# Designing a minibinder against 6-carboxy-5,6,7,8-tetrahydropterin synthase

The starting design is a 63-residue minibinder that lays two helices against a bacterial enzyme, 6-carboxy-5,6,7,8-tetrahydropterin synthase.

Target sequence: MAAIYTLKILTDFASAHTLRDYPGECRRMHGHNWKLEVEVTAHVLDQQGMAMDFKAIKENARNLCAQLDHRYLNDIPPFDQINPTAENLAAFFYRGLSEKLNNERARVSAITLWETERACVRYTEDQQQ

Starting binder sequence: QESPREEERERIREIMREMLEELIEDIRRFRENGGDDDDDDEAEEIRDDLEVLISFYRYYFAQ

Predicted starting complex, target first:
């Protein structure tokens, strides 16, 4: 294995959420300006020297963000059933973007979701199986 | 009977009202700590809640 290329794009959205059945402060409704980082990894480039078009990554990320943007997350499936934690949101983006972007050359390799300017979750999945 | 758009806006008003109530409570707690809270999380949450509340207002109710 000679080289690994990891592409990253950033986008954001704003939402409100409540974490059900948590004690204390986290149970109350809070708003966040979420920052989403999408990493796409490839081991080979195409004949033009590209792993994936940044525009395609950005547009698909924006489309998925648009489903959540300026809304109360607890009203939106699956978050009407599971808590809209940063962890669950990161998994949602990882899986949704993997479906849209993955191909023979490149795959979504990580999602980093910033809940605040200082706290984030980085979500990856094992390459087993 | 309200239209679907008016029902959505009314739902958003309910959300914004709750966000405002939580913001007021966060500010009260911040003041009870003397405003000298070295825990950046409390001040950051207040700022975030305020920014999001303003953003929702602009998105749904401004031009």
């Amino acid at each position: 294995m000679a080289a690994i290329y990891t592409l990253k794009i950033l986008t954001d959205f704003a939402s409100a959420h409540t974490l059900r059945d948590y004690p204390g402060e986290c149970r109350r409704m809070h708003g966040h300006n979420w920052k989403l980082e999408v990493e796409v990894t490839a081991h080979v480039l195409d004949q033009q020297g590209m792993a994936m078009d940044f525009k395609a990554i950005k547009e698909n990320a924006r489309n998925l963000c648009a489903q959540l943007d300026h809304r109360y997350l607890n009203d939106i499936p699956p978050f009407d059933q599971i808590n809209p934690t940063a962890e669950n949101l990161a998994a949602f983006f990882y899986r949704g973007l993997s479906e849209k972007l993955n191909n023979e050359r490149a795959r979504v390799s990580a999602i980093t979701l910033w809940e605040t300017e200082r706290a984030c979750v980085r979500y990856t999945e094992d390459q087993q199986q | 009977q309200e239209s679907p758009r008016e029902e959505e806006r009314e739902r958003i008003r309910e959300i914004m009202r709750e966000m405002l109530e939580e913001l007021i409570e966060d500010i009260r707690r911040f003041r009870e700590n003397g405003g000298d809270d070295d825990d950046d999380d409390e001040a950051e949450e207040i700022r975030d809640d305020l920014e999001v509340l303003i953003s929702f207002y602009r998105y749904y109710f401004a031009q």

The binder's first helix runs past the target's Arg28, Met29, Tyr72 and Asp75. Its second covers the target's His30, Gly31, His32 and His70. All structures and binding effects described here are computed, and none is measured.

Each step mutates the best design so far, initially the starting design. Mutations always refer to the binder.

## Step 1: I15F/E45I

Binder Ile15 rests against target Met29 and Tyr72, while binder Glu45 grazes target His30. Is I15F/E45I predicted to bind at least as well as the starting design?

Result: No, it falls short. Phe15 leaves target Tyr72 for Ala16, His30 and Gly31, and Ile45 finds no lasting partner. Binder Glu18 and Met19 lose target Met29, suggesting that the bulky ring disturbs the first helix's fit, despite new contacts with target Arg71.

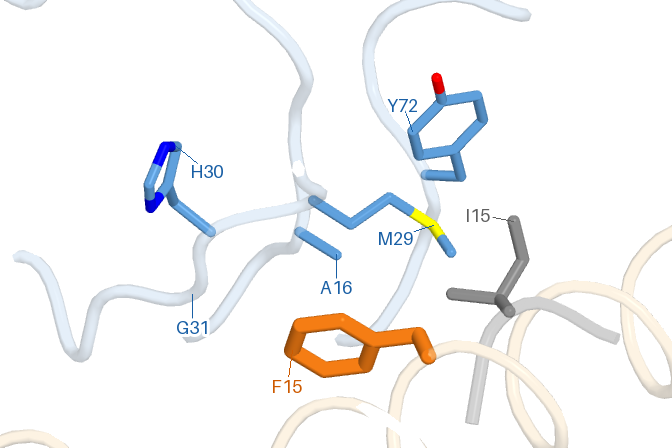
I15F is shown with target Ala16, Met29, His30, Gly31 and Tyr72, with the old side chain gray, the new one orange and target residues blue. Here and below, any dashes link polar atoms that lie close in one sampled model; the description keeps to bonds found in a majority of the models.

## Step 2: D40L/D48Y/F56A

Binder Asp40 brushes target Arg118, and Asp48 brushes target Gly31, His32 and Thr116. Binder Phe56 lies against target Ser15, His70 and Arg71. Does the model have this variant binding less well than the starting design?

Result: Yes, far less well, and it cannot be placed reliably. Removing the Phe56 ring plausibly leaves a gap, though the other mutations may contribute.

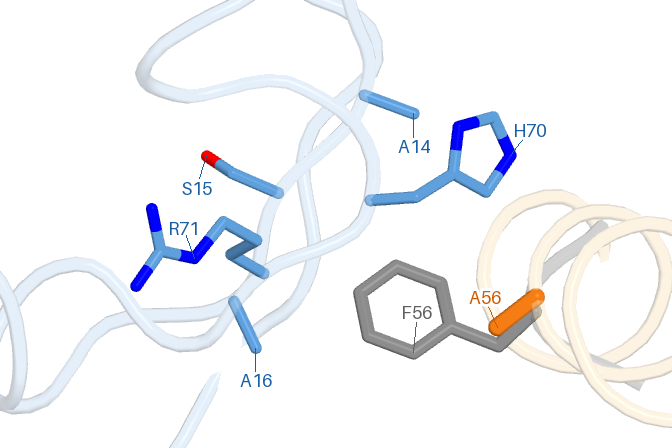
F56A is overlaid on the earlier design's pose, near target Ser15, His70 and Arg71.

## Step 3: E22D/R29D

Binder Glu22 forms a salt bridge with target Arg28. Binder Arg29 pairs with target Glu25 but also approaches the positive charge of target Arg28. How would you describe the predicted impact of E22D/R29D?

Result: Most likely positive, and both mutations are carried forward. Asp22 rests on target Arg28 and hydrogen-bonds to the target's Met29 backbone. Binder Asp29 and Glu25 gain salt bridges with target Arg28, and binder Glu44 gains one with target Arg118. Turning repulsion at Arg28 into attraction may outweigh Asp29's proximity to target Glu25, though neither mutation is tested alone.

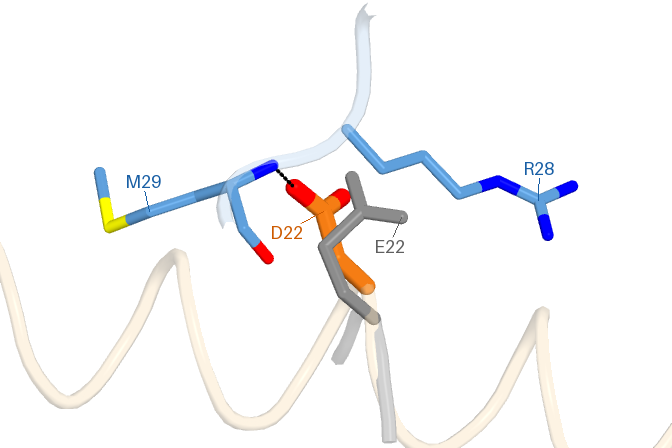
E22D is shown beside target Arg28 and Met29.

## Step 4: D22W/V52N

Binder Asp22 contacts target Arg28 and Met29, and binder Val52 sits on target Gly31 and His32. Is D22W/V52N expected to match or beat the best design so far?

Result: No, it falls far short, with no dependable pose. Tryptophan cannot accept a hydrogen bond as aspartate does, and asparagine puts a polar group where valine packed. Either could be responsible.

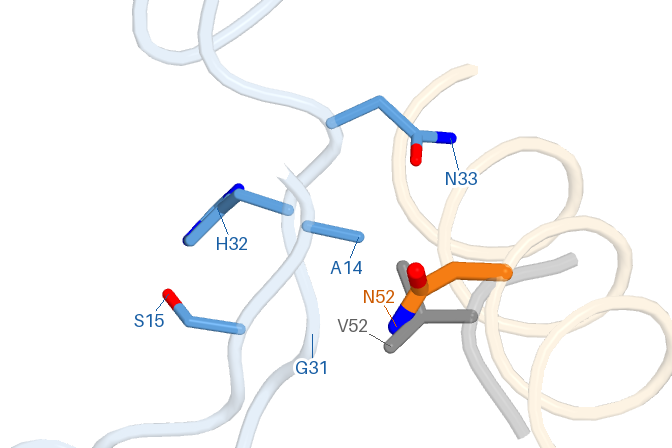
V52N is overlaid on the earlier design's pose, near target Gly31, His32 and Asn33.

## Step 5: D22R/E44Q

Binder Asp22 lies against target Arg28, and binder Glu44 pairs with target Arg118 while close to target Glu117. Is predicted binding weaker with D22R/E44Q?

Result: Yes, it is weaker. Arg22 still touches target Arg28 but loses the hydrogen bond to Met29, and binder Asp29 loses its salt bridge. Gln44 has no stable contact. Both mutations remove negative charge near a target arginine, a likely cost.

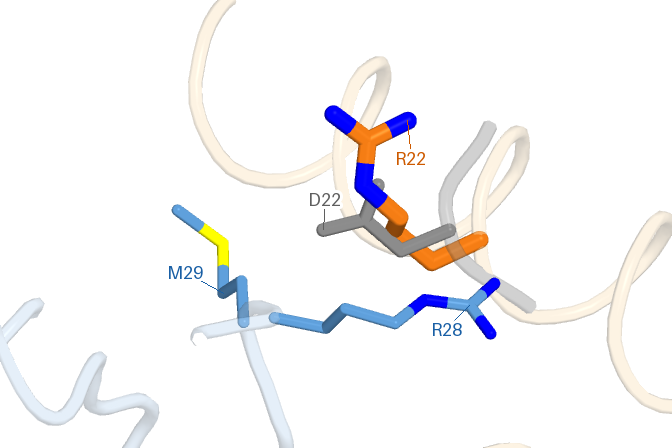
D22R is shown with target Arg28 and Met29.

## Step 6: E18D/V52A

Binder Glu18 leans on target Met29, and binder Val52 on target Gly31 and His32. What effect on binding would you expect from E18D/V52A?

Result: Most likely a strongly negative one. Both residues keep their partners, so the contacts alone do not explain the drop. Shorter side chains may cover the same surface less snugly.

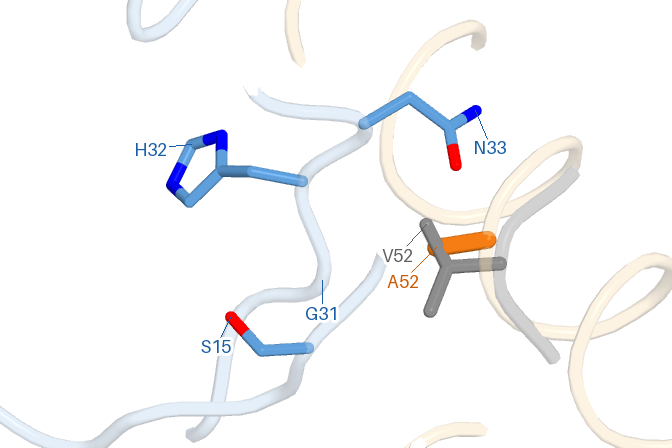
V52A is shown against target Gly31 and His32.

## Step 7: D22F/D48Q/Y59K

Binder Asp22 hydrogen-bonds to the target's Met29 backbone, Asp48 skims target Gly31 and Thr116, and Tyr59 rests on target His70. Does this variant at least equal the best design so far in the model?

Result: No, it falls short. Phe22 packs against target Arg28 and Met29 without the hydrogen bond. Gln48 hydrogen-bonds to target His32 and the Asn33 backbone, and Lys59 stays on target His70. The losses of Asp22 and the Tyr59 ring may outweigh the added bonds.

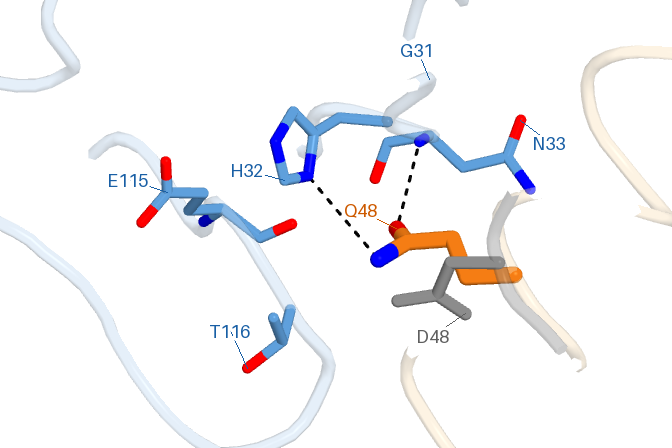
D48Q is shown with target Gly31, His32, Asn33 and Thr116.

## Step 8: E42M/Y60N

Binder Glu42 has no regular partner. Binder Tyr60 packs against target His70 and hydrogen-bonds to its backbone. Is E42M/Y60N predicted to bind less well?

Result: Yes, less well. Met42 also stays clear of the target, while Asn60 only grazes His70. Losing tyrosine's reach is the likelier cause, although it is not isolated.

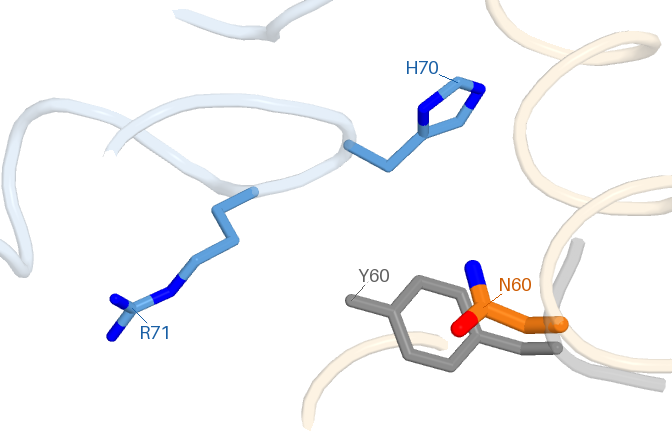
Y60N is shown near target His70 and Arg71.

## Step 9: M19E/D22M/Y59D

Binder Met19 and Asp22 both contact target Met29, and binder Tyr59 contacts target His70. How would you describe the modelled impact of M19E/D22M/Y59D?

Result: Very negative, most likely, and the binder's position becomes uncertain. Acids replace two packing residues and Asp22's hydrogen-bonding group disappears, any of which might unsettle the interface.

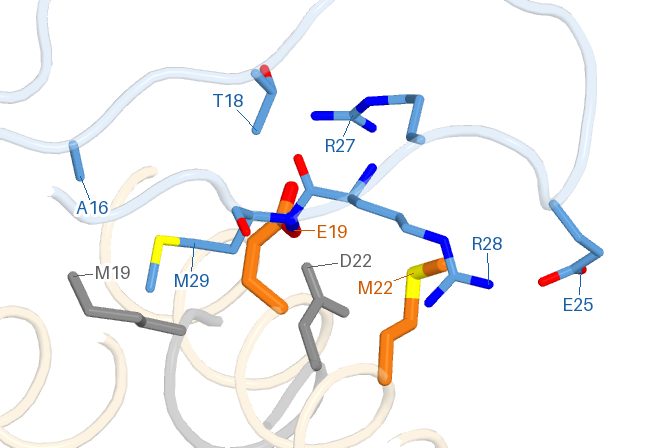
M19E and D22M are shown near target Arg28 and Met29.

## Step 10: I15M/Y59F

Binder Ile15 touches target Met29 and Tyr72, and binder Tyr59 touches target His70. Is I15M/Y59F predicted to be at least as good as the best design so far?

Result: No, it is worse. Met15 and Phe59 keep the same partners, which leaves the loss unexplained. Even conservative substitutions can apparently carry a cost.

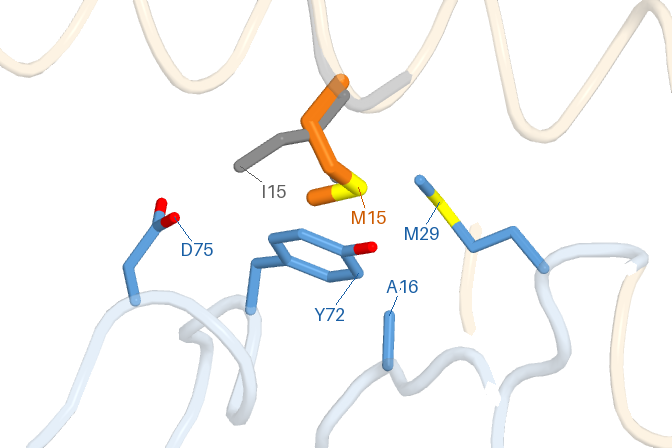
I15M is shown with target Met29 and Tyr72.

## Step 11: I15S/D29E/E44V

Binder Ile15 packs against target Met29 and Tyr72. Binder Asp29 and Glu44 form salt bridges with target Arg28 and Arg118, respectively. Does computed binding weaken with I15S/D29E/E44V?

Result: Yes, greatly. Ser15 loses target Tyr72, Glu29 makes no lasting contact, and Val44 only brushes target Glu117 and Arg118. Binder Glu25 also loses target Arg28. New salt bridges elsewhere seem unable to offset the lost packing and charge pairs.

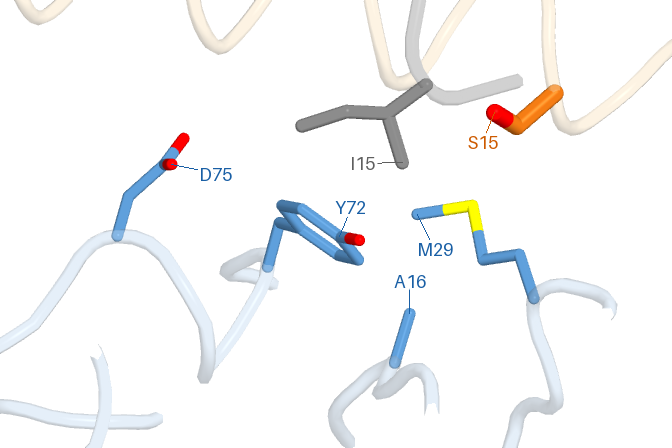
I15S is shown with target Met29 and Tyr72.

## Step 12: I15M/E25D/D49P

Binder Ile15 contacts target Met29 and Tyr72, and binder Glu25 pairs with target Arg28. Binder Asp49 hydrogen-bonds to target His30 and the Gly31 backbone. What impact on binding would you predict?

Result: Most likely a large negative one. Met15 and Asp25 keep their partners, but Pro49 loses the hydrogen bonds. Proline also tends to distort helices, making it the leading suspect, though I15M appears in the weaker variant of step 10 too.

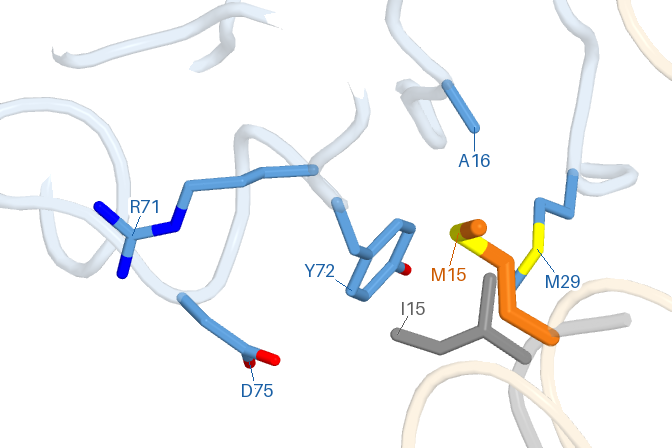
I15M is shown with target Met29, Arg71 and Tyr72.

## Step 13: E8I/I12M/E25L

Binder Glu8 has no consistent contact, Ile12 skims target His70, and binder Glu25 pairs with target Arg28. Does E8I/I12M/E25L reach the predicted level of the best design so far?

Result: Yes, and surpasses it, so all three mutations are kept. Ile8 and Met12 pack against target Arg71, which binder Phe56 no longer touches, and Leu25 lies against target Arg28. Arginine has a hydrocarbon stem beneath its charged tip, and covering it may explain the shared gain. This comes despite the binder's own Arg28 now approaching the target's Arg28.

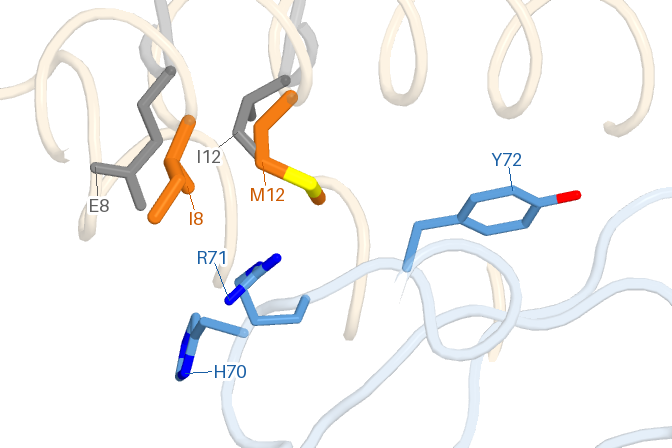
I12M and E8I are shown with target His70, Arg71 and Tyr72.

## Step 14: D40Q/Y59R

Binder Asp40 lightly touches target Arg118, and binder Tyr59 rests on target His70. Is D40Q/Y59R expected to bind less well than the best design so far?

Result: No, about as well, and it is not adopted. Gln40 remains peripheral. Arg59 packs against and hydrogen-bonds to target His70, and adds a salt bridge with target Asp69. These contacts may simply compensate for the lost ring.

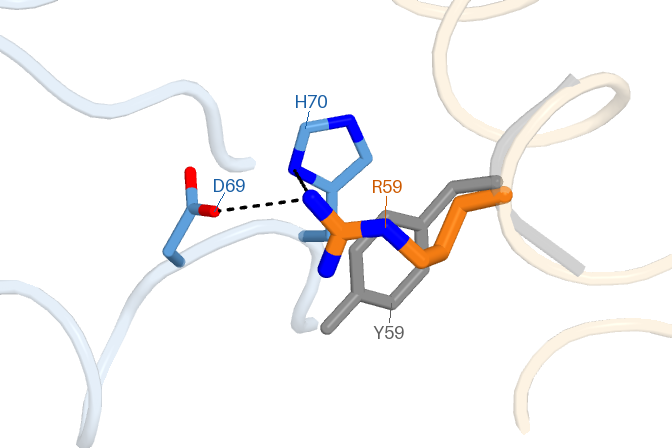
Y59R is shown with target Asp69 and His70.

## Step 15: E45S/D48Q

Binder Glu45 now packs against and hydrogen-bonds to target His30, while binder Asp48 grazes target Gly31 and Thr116. How would you describe the computed impact of E45S/D48Q?

Result: Most likely negligible, and the best design so far stands. Ser45 largely loses target His30, while Gln48 packs against target Gly31 and His32 and hydrogen-bonds to the Asn33 backbone. The effects may cancel. This also suggests that the loss in step 7 owes more to D22F or Y59K than to D48Q.

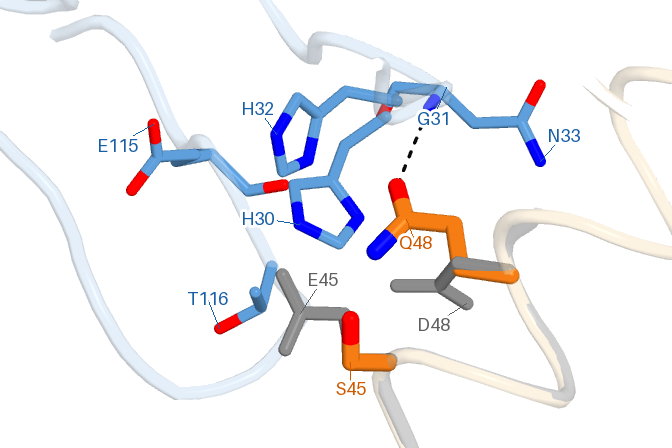
D48Q and E45S are shown with target His30, Gly31, His32 and Asn33.

## Step 16: D29N/E45D/D49E

Binder Asp29 pairs with target Arg28. Binder Glu45 and Asp49 hydrogen-bond to target His30, and Asp49 also to the Gly31 backbone. Is this variant predicted to hold its own against the best design so far?

Result: No, it falls short. Asn29 trades its salt bridge for a hydrogen bond to target Glu25. Asp45 turns to target Arg118, and Glu49 touches target His30 without hydrogen bonding. Side-chain length, as well as charge, seems to matter here.

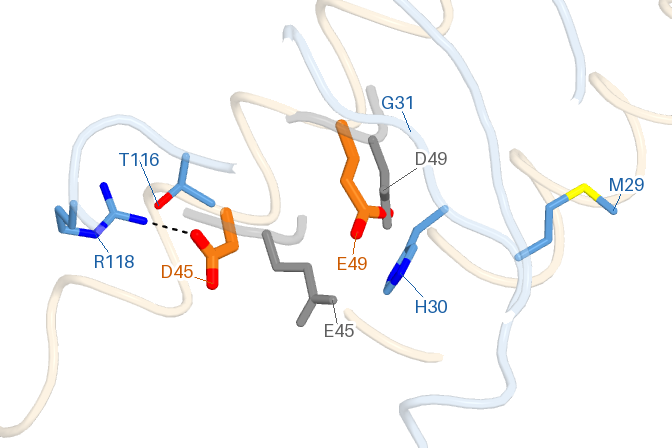
D49E and E45D are shown with target His30, Gly31 and Arg118.

## Step 17: R11K/D22G/F56Y

Binder Arg11 pairs with target Asp75, and Asp22 contacts target Arg28 and Met29. Binder Phe56 sits against target Ser15, Ala16 and His70. Does R11K/D22G/F56Y weaken predicted binding?

Result: Yes, by a wide margin. Lys11 keeps its salt bridge, and Tyr56 adds hydrogen bonds to the target backbone at Ala16 and Arg71. Gly22 has only a backbone hydrogen bond to target Arg28, while binder Asp29 loses its salt bridge and Glu45 its hydrogen bond. Glycine may loosen the helix, or tyrosine's hydroxyl may shift the fit.

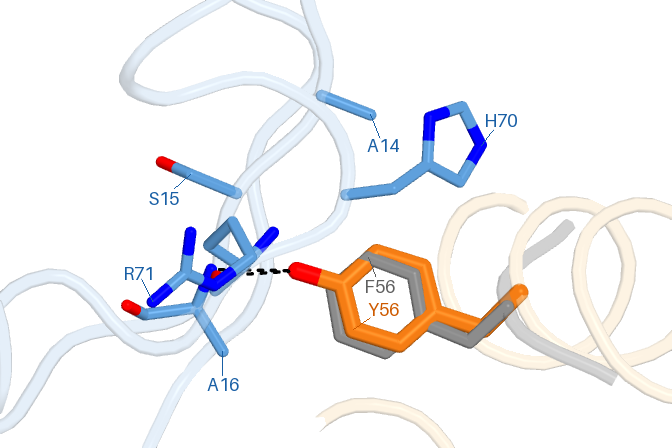
F56Y is shown with target Ala14, Ser15, Ala16, His70 and Arg71.

## The final design

The best design overall comes from step 13 and carries E8I/I12M/E22D/E25L/R29D. It is predicted to bind far better than the starting design, with a confidently modelled interface.

Final binder sequence: QESPREEIRERMREIMREMLEDLILDIRDFRENGGDDDDDDEAEEIRDDLEVLISFYRYYFAQ

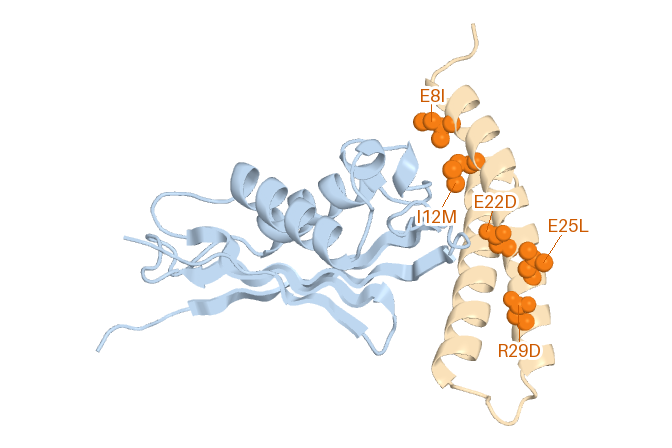
The final complex is shown with the target pale blue, the binder pale orange and side chains that differ from the start as orange spheres.

## What this target wants from a binder

Every step combines mutations, so preferences at single positions are inferences. On the binder's first helix, the predictions favor nonpolar residues at 8 and 12 against target Arg71, and Ile15 and Met19 against target Met29. Target Arg28 appears to suit aspartates at binder positions 22, 26 and 29, with leucine alongside at 25. Binder Arg11 supplies a positive partner for target Asp75.

On the second helix, the predictions favor binder Asp49 for hydrogen bonds to target His30 and Gly31, Val52 over target Gly31 and His32, and aromatic Phe56, Tyr59 and Tyr60 around target His70. Binder positions 40, 45, 48 and 59 show some tolerance, with arginine a workable alternative at 59.

The predictions argue against replacing binder Ile15 or Asp22, shrinking the side chains at 52, 56 or 60, and putting proline at 49. Extra contacts alone do not ensure a better prediction: several variants gain salt bridges or hydrogen bonds and still fare worse.